Student: The target is a DUF3081 family protein from Marinobacterium.

Target sequence: MEHRFSVVSALKAFNRITQRGEKGAEGHVLDGVTARAEYDGYTVSMTDGRVTLYIYFHNKYKFDFERSADLDRFMETLERLSE

Starting nanobody, numbered sequentially: QVQLVESGGGSVQAGGSLRLSCAASGNTSSIFLVGWFRQAPGKEREGVAALNLIIDWTYYADSVKGRFTVSLDNAKNTVYLQMNSLKPEDTALYYCAAEAEQDYDDIDGEVDYDYWGQGTQVTVSA

Tutor: All structures and binding effects here are computed, and only experiments could confirm them.

Student: The first step changes the binder's phenylalanine 32 to glutamate and glutamate 110 to glutamine. Phe32 in CDR1 rests on the target's Val7, Val8 and Leu11, and Glu110 in CDR3 on its Lys60.

Tutor: The pair is predicted to diminish binding, so the starting design remains our template. No reliable complex emerges. A charge facing that hydrophobic helix is a plausible cause, though either replacement could contribute.

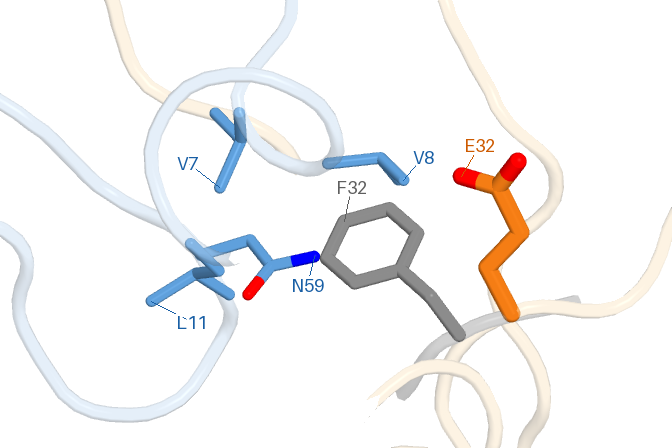
Phenylalanine 32 to glutamate near target Val7, Val8 and Leu11, with the old side chain gray, the new orange and the target blue. Dashes in these pictures mark polar contacts in a single prediction; the text goes by what most predictions agree on, which may be fewer bonds.

Student: What about leucine 33 to glutamine with aspartate 103 to leucine? Leu33 only grazes target Phe57 and Asn59, and Asp103 grazes Phe5 and Ser6.

Tutor: Together they are predicted to boost binding, and both enter the template. Gln33 settles against target Phe57 and Leu103 against target Arg4 and Ser6, although binder Phe32 loses target Leu11. Turning marginal contacts into closer packing probably helps, but the credit cannot be divided.

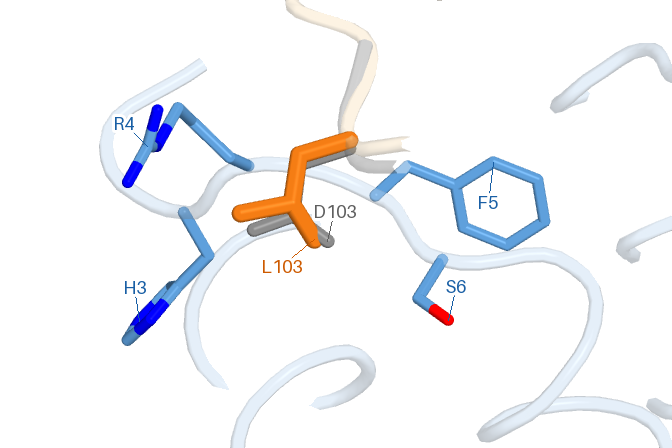
Aspartate 103 to leucine beside target His3, Arg4, Phe5 and Ser6.

Student: Next is tyrosine 59 to phenylalanine, in CDR2. The tyrosine lies against target Tyr42, Phe57 and His58.

Tutor: Predicted binding is essentially unchanged, and the template stays. Phe59 keeps target Tyr42 and Phe57 while giving up His58, which suggests that the ring matters more than its hydroxyl.

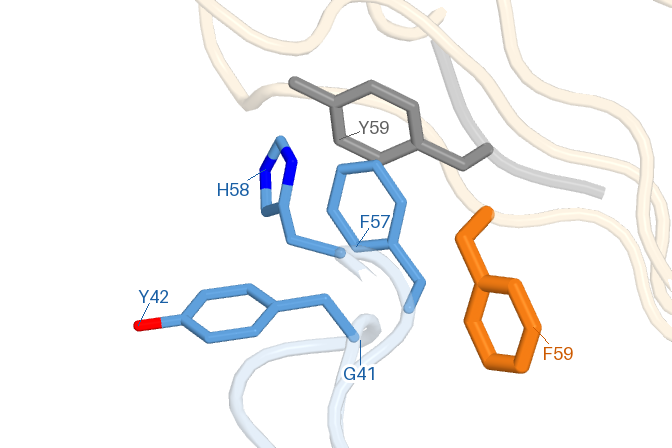
Tyrosine 59 to phenylalanine among target Tyr42, Phe57 and His58.

Student: Suppose tyrosine 59 to phenylalanine comes with phenylalanine 32 to tyrosine and valine 111 to leucine. Phe32 covers target Val7 and Val8, while Val111 touches target Asn59 and hydrogen-bonds to its backbone.

Tutor: This combination is predicted to boost binding and becomes the template. Tyr32 keeps both valines, and Phe59 behaves as before. Leu111 retains the backbone bond and also reaches target Val7, Lys60 and Tyr61. Its longer hydrophobic side chain may fill the space better, though this step does not isolate it.

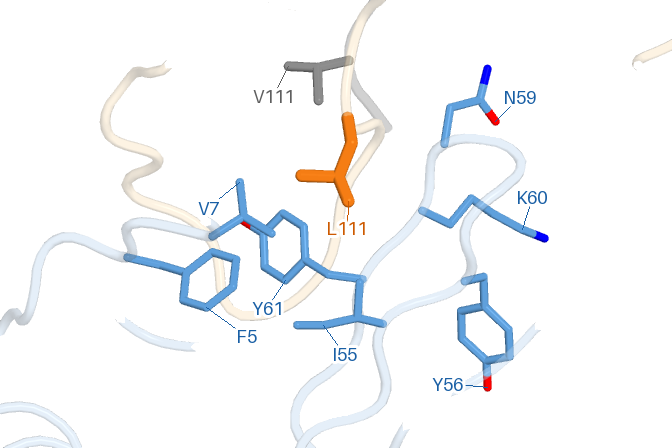
Valine 111 to leucine amid target Val7, Asn59, Lys60 and Tyr61.

Student: Now take leucine 103 to valine and tyrosine 104 to isoleucine. Leu103 meets target Arg4 and Ser6; Tyr104 lies against target Phe5 and Tyr61, with a backbone bond to Phe5.

Tutor: They are predicted to diminish binding, so neither is kept. Ile104 preserves the tyrosine's partners, but Val103 merely brushes target Phe5, and the salt bridge from binder Asp105 to target Arg4 disappears. The smaller side chains may hold this end of the target less snugly.

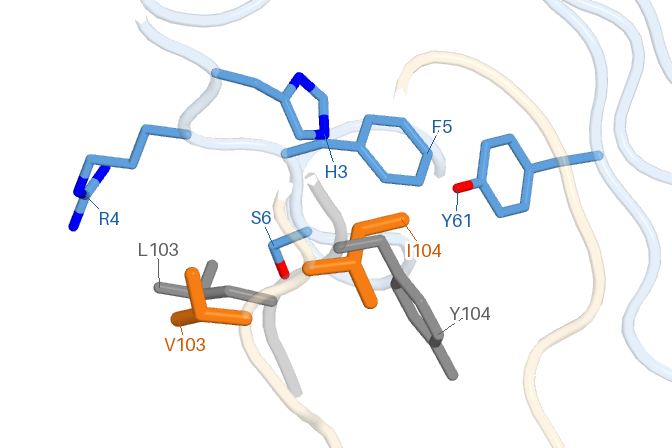
Leucine 103 to valine and tyrosine 104 to isoleucine near target Arg4, Phe5, Ser6 and Tyr61.

Student: How about tyrosine 32 to methionine and isoleucine 55 to methionine? Tyr32 sits on target Val7 and Val8, and binder Ile55 on target Leu11, Asn15 and Phe57.

Tutor: That is predicted to diminish binding sharply, and we keep the template. With no trustworthy pose, I can only suggest that flexible methionines fit less well than a ring and a branched side chain, despite being hydrophobic too.

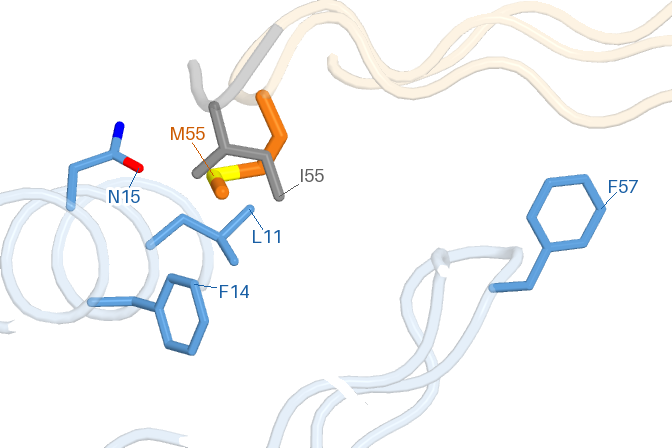
Isoleucine 55 to methionine near target Leu11, Phe14, Asn15 and Phe57.

Student: Then come glutamine 102 to lysine and aspartate 108 to glutamate. Gln102 skims target Phe5 and Ser6, and Asp108 leans on target Lys62.

Tutor: These are predicted to boost binding, and the template takes both. Each keeps the same neighbors, while binder Ile54 regains a contact with target Val8. A longer acid might suit the positive Lys62, but the contacts do not really explain the gain.

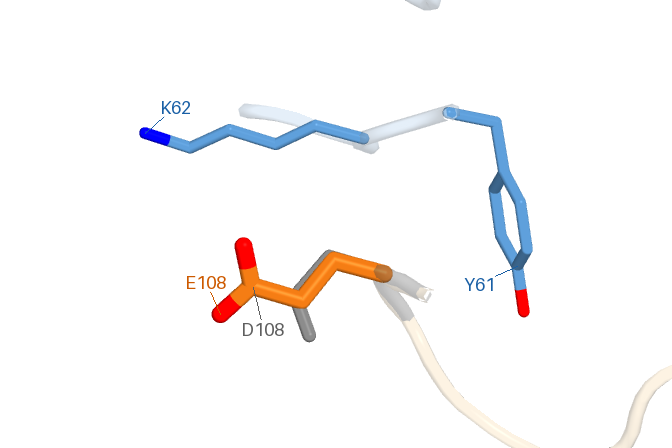
Aspartate 108 to glutamate beside target Tyr61 and Lys62.

Student: What follows from isoleucine 54 to tyrosine, phenylalanine 59 to tryptophan and glutamate 110 to histidine? Ile54 touches target Val8, Leu11 and Lys12, and its backbone bonds to Asn15. Phe59 meets target Tyr42 and Phe57, while Glu110 hardly reaches Asn59 and Lys60.

Tutor: The trio is predicted to diminish binding and is dropped. Tyr54 loses the bond to target Asn15, Trp59 trades target Phe57 for His58, and His110 stays peripheral. Binder Asn52 also leaves target Phe57, so the larger rings may unsettle CDR2.

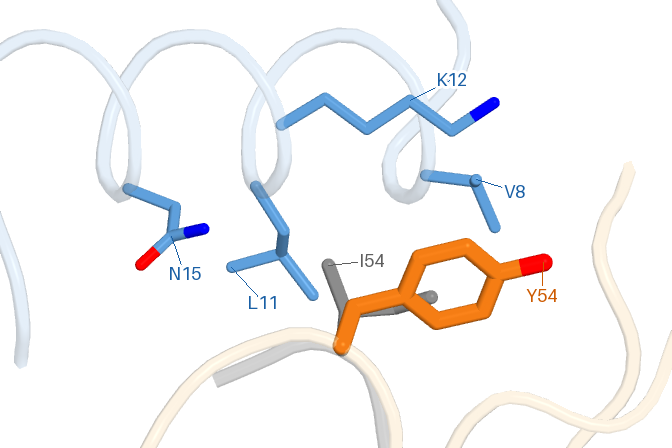
Isoleucine 54 to tyrosine against target Val8, Leu11, Lys12 and Asn15.

Student: Consider isoleucine 107 to valine, glycine 109 to alanine and tyrosine 113 to aspartate. Ile107 touches target Phe65 and pairs with the backbone of Phe63. Gly109 pairs with that of target Tyr61, and Tyr113 has no lasting contact.

Tutor: This set is predicted to diminish binding greatly, so the template stands. Both backbone bonds vanish. Val107 just brushes target Glu2, Ala109 brushes Phe5 and Tyr61, and Asp113 finds no steady partner. CDR3 seems to slip off the target's strand, though no single replacement can be blamed.

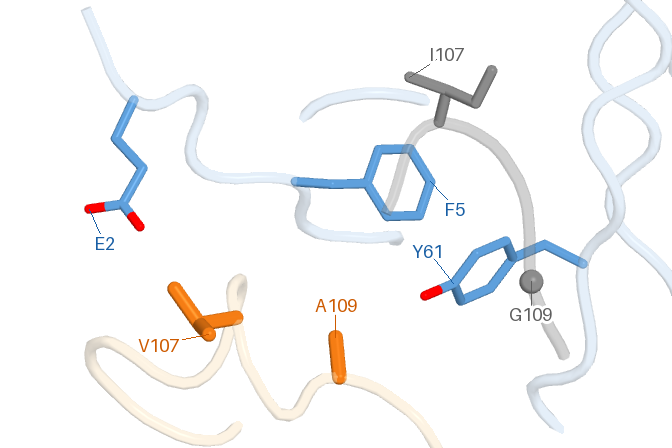
Isoleucine 107 to valine and glycine 109 to alanine near target Glu2, Phe5 and Tyr61, with the old binder overlaid on the new pose.

Student: And tyrosine 32 to histidine with aspartate 105 to glutamine? Tyr32 covers target Val7 and Val8, and Asp105 forms the salt bridge with target Arg4.

Tutor: They are predicted to diminish binding, and we discard them. His32 reaches only Val8, and neutral Gln105 touches Arg4 without pairing charges. Reduced hydrophobic cover, the missing salt bridge or both could account for it.

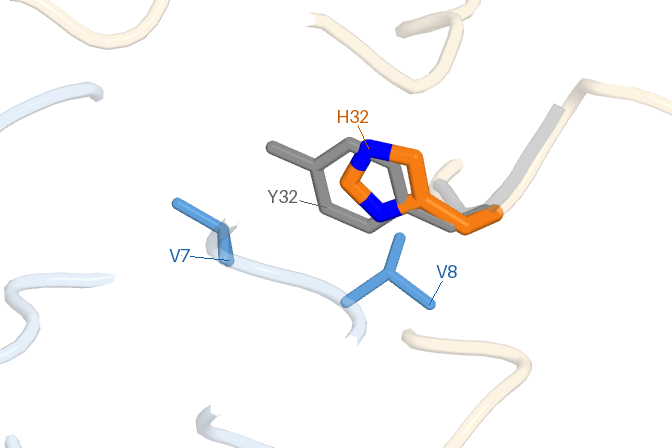
Tyrosine 32 to histidine beside target Val7 and Val8.

Student: What does glycine 109 to tryptophan do alone? The glycine offers just its backbone bond to target Tyr61.

Tutor: It is predicted to diminish binding, so glycine stays. Yet the bond survives, Trp109 lies against Tyr61, and binder Glu108 gains a salt bridge to target Lys60. Added contacts need not mean a better fit: the loop may rely on a backbone shape that glycine adopts most easily.

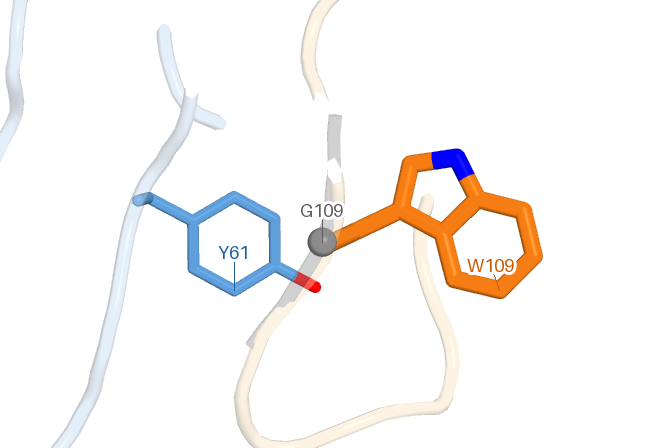
Glycine 109 to tryptophan next to target Tyr61.

Student: Next are isoleucine 55 to glutamine, lysine 102 to glutamate and leucine 103 to asparagine. Ile55 contacts target Leu11 and Phe57, Lys102 skims Phe5 and Ser6, and Leu103 rests on Arg4 and Ser6.

Tutor: These are predicted to diminish binding severely, leaving the template as it is. No dependable pose forms. Making two hydrophobic contact residues polar is a likely cause, but the charge reversal may also matter.

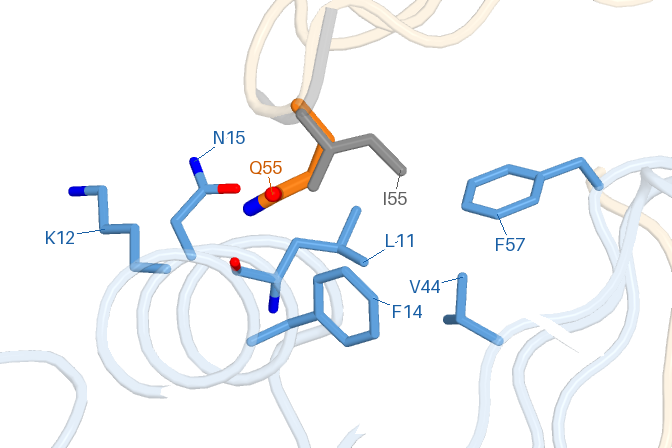
Isoleucine 55 to glutamine near target Leu11, Phe14 and Phe57, with the variant overlaid on the earlier design's pose.

Student: Suppose we pair isoleucine 55 to methionine with tyrosine 104 to lysine. Ile55 spans target Leu11 and Phe57; Tyr104 touches target Phe5 and Tyr61 and bonds to the Phe5 backbone.

Tutor: The pairing is predicted to diminish binding steeply and is set aside. Met55 keeps target Leu11 but exchanges Phe57 for Phe14 and Asn15. Lys104 retains the tyrosine's contacts, though its charge may sit poorly beside aromatic rings. Binder Asn52 loses target Phe57 too, and Leu111 loses Val7.

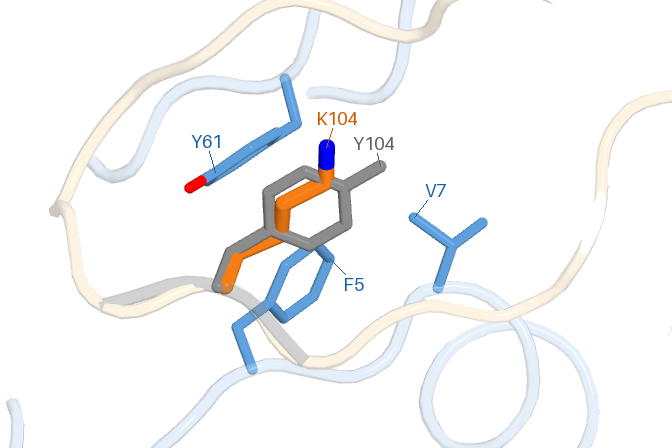
Tyrosine 104 to lysine near target Phe5, Val7 and Tyr61.

Student: What about leucine 111 to valine by itself? The leucine touches target Val7, Asn59, Lys60 and Tyr61, and bonds to the Asn59 backbone.

Tutor: Going back is predicted to diminish binding, so leucine remains. Valine holds the backbone bond but no longer reaches target Val7 or Lys60. This isolates the position and suggests that leucine's reach is useful.

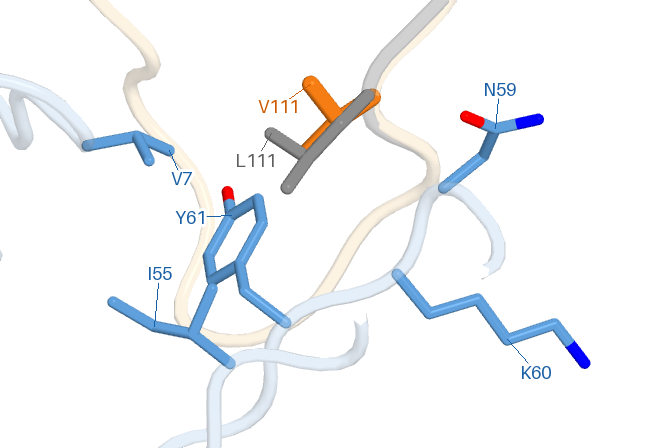
Leucine 111 to valine among target Val7, Asn59, Lys60 and Tyr61.

Student: And if leucine 111 to valine comes with glutamate 108 to aspartate? Leu111 starts with those same partners, and Glu108 leans on target Lys62.

Tutor: This too is predicted to diminish binding and is not adopted. Asp108 still meets Lys62, while Val111 again falls short of Val7 and Lys60. The valine could explain the result, so we learn little about position 108.

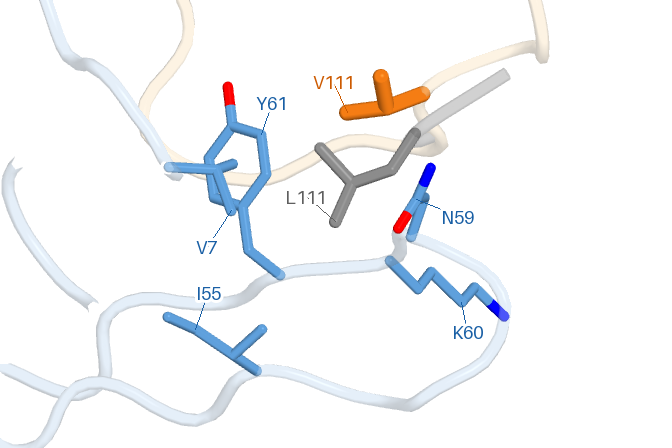
Leucine 111 to valine, with target Val7, Ile55, Asn59, Lys60 and Tyr61.

Student: Take asparagine 52 to phenylalanine and glycine 109 to asparagine. Asn52 touches target Phe57, and Gly109 pairs with the target's Tyr61 backbone.

Tutor: They are predicted to diminish binding drastically, so the template holds. Asn109 keeps its backbone bond and touches Tyr61, but Phe52 finds no stable contact. Binder Ile54 loses its bond to target Asn15, and binder Ile55 leaves target Phe57. The bulky ring may disturb CDR2, and losing glycine may add strain.

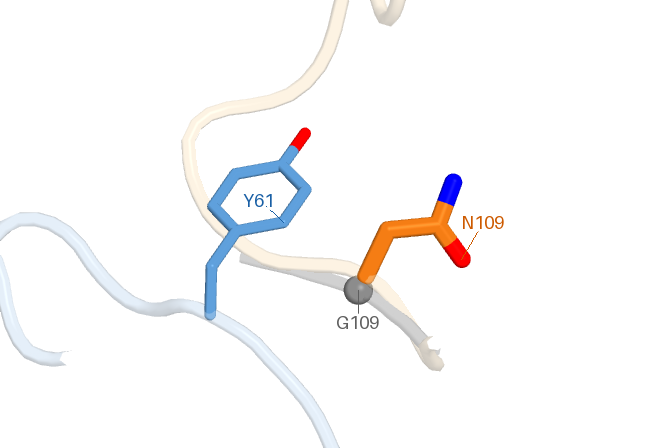
Glycine 109 to asparagine beside target Tyr61.

Student: How do phenylalanine 59 to tyrosine and leucine 111 to isoleucine fare? Phe59 meets target Tyr42 and Phe57, and Leu111 sits among target Val7, Asn59, Lys60 and Tyr61.

Tutor: The two are predicted to diminish binding, and neither is retained. Tyr59 adds target His58 and Ile111 keeps all of leucine's partners, so the contacts offer little explanation. Since the exchange at 59 is neutral in the earlier design, I suspect isoleucine's different branching.

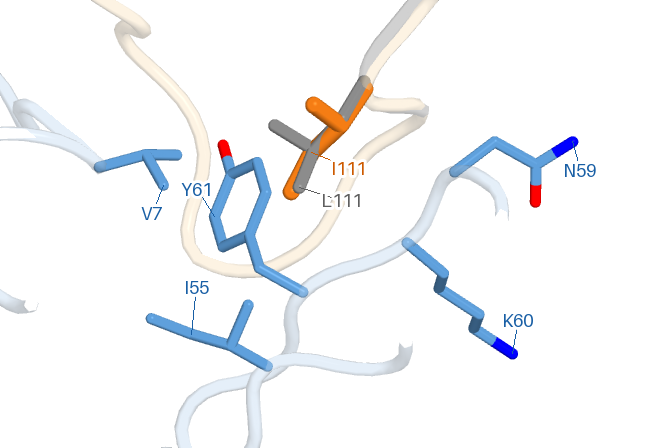
Leucine 111 to isoleucine amid target Val7, Asn59, Lys60 and Tyr61.

Student: What happens with glutamate 99 to arginine? That CDR3 glutamate has no consistent contact with the target.

Tutor: This single replacement is predicted to boost binding greatly, and it joins the template. Arg99 hydrogen-bonds to the backbone of target Phe57 and His58, and the backbone of binder Tyr60 gains a bond to target Tyr42. Arginine is long and donates hydrogen bonds, so it can probably engage carbonyl oxygens that glutamate cannot.

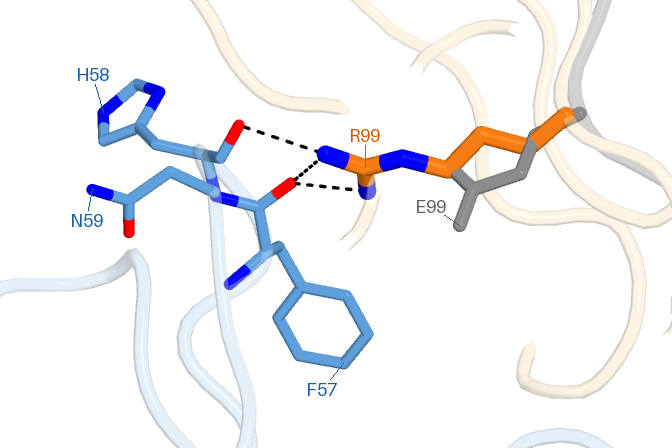
Glutamate 99 to arginine near target Phe57, His58 and Asn59.

Student: Which design comes out best overall?

Tutor: That one, with a confidently modelled interface and far better predicted binding than the start. It carries Tyr32, Gln33, Phe59, Arg99, Lys102, Leu103, Glu108 and Leu111.

Its sequence is: QVQLVESGGGSVQAGGSLRLSCAASGNTSSIYQVGWFRQAPGKEREGVAALNLIIDWTFYADSVKGRFTVSLDNAKNTVYLQMNSLKPEDTALYYCAARAEKLYDDIEGELDYDYWGQGTQVTVSA

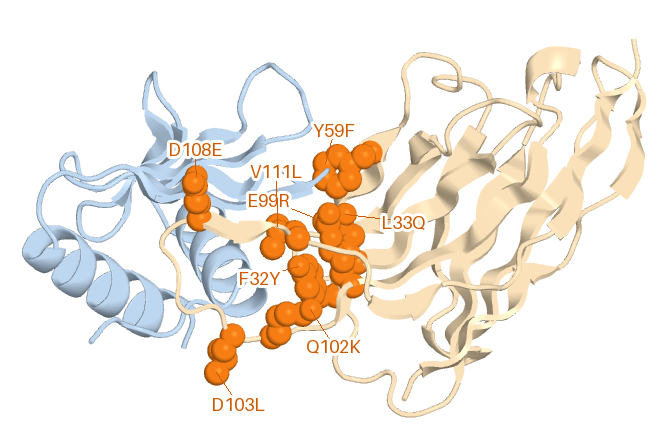
The final complex, with the target pale blue, the binder pale orange and the side chains that differ from the start as orange spheres.

Student: So what does this target want from a binder?

Tutor: The predictions favor a CDR3 that pairs backbone to backbone with target Phe5, Asn59, Tyr61 and Phe63, through binder positions 104, 111, 109 and 107 respectively. Single replacements give the clearest support to glycine at 109, leucine at 111 and an arginine at 99 that bonds to the target's Phe57 and His58 backbone.

They also favor hydrophobic cover for the target's helix, with phenylalanine or tyrosine at binder position 32 and isoleucines at 54 and 55. Target Phe57 is enclosed by binder Asn52, Ile55, Trp57 and a ring at 59, where phenylalanine and tyrosine both serve. Around target Arg4 to Ser6, the preferred designs carry Leu103, Tyr104 and an acidic Asp105.

The computed results argue against side chains at 109, shorter ones at 103 and 111, bigger rings in CDR2, and polar or flexible substitutes at 32, 55 and 104. Most of those warnings come from combined replacements, so they are less certain for any one position.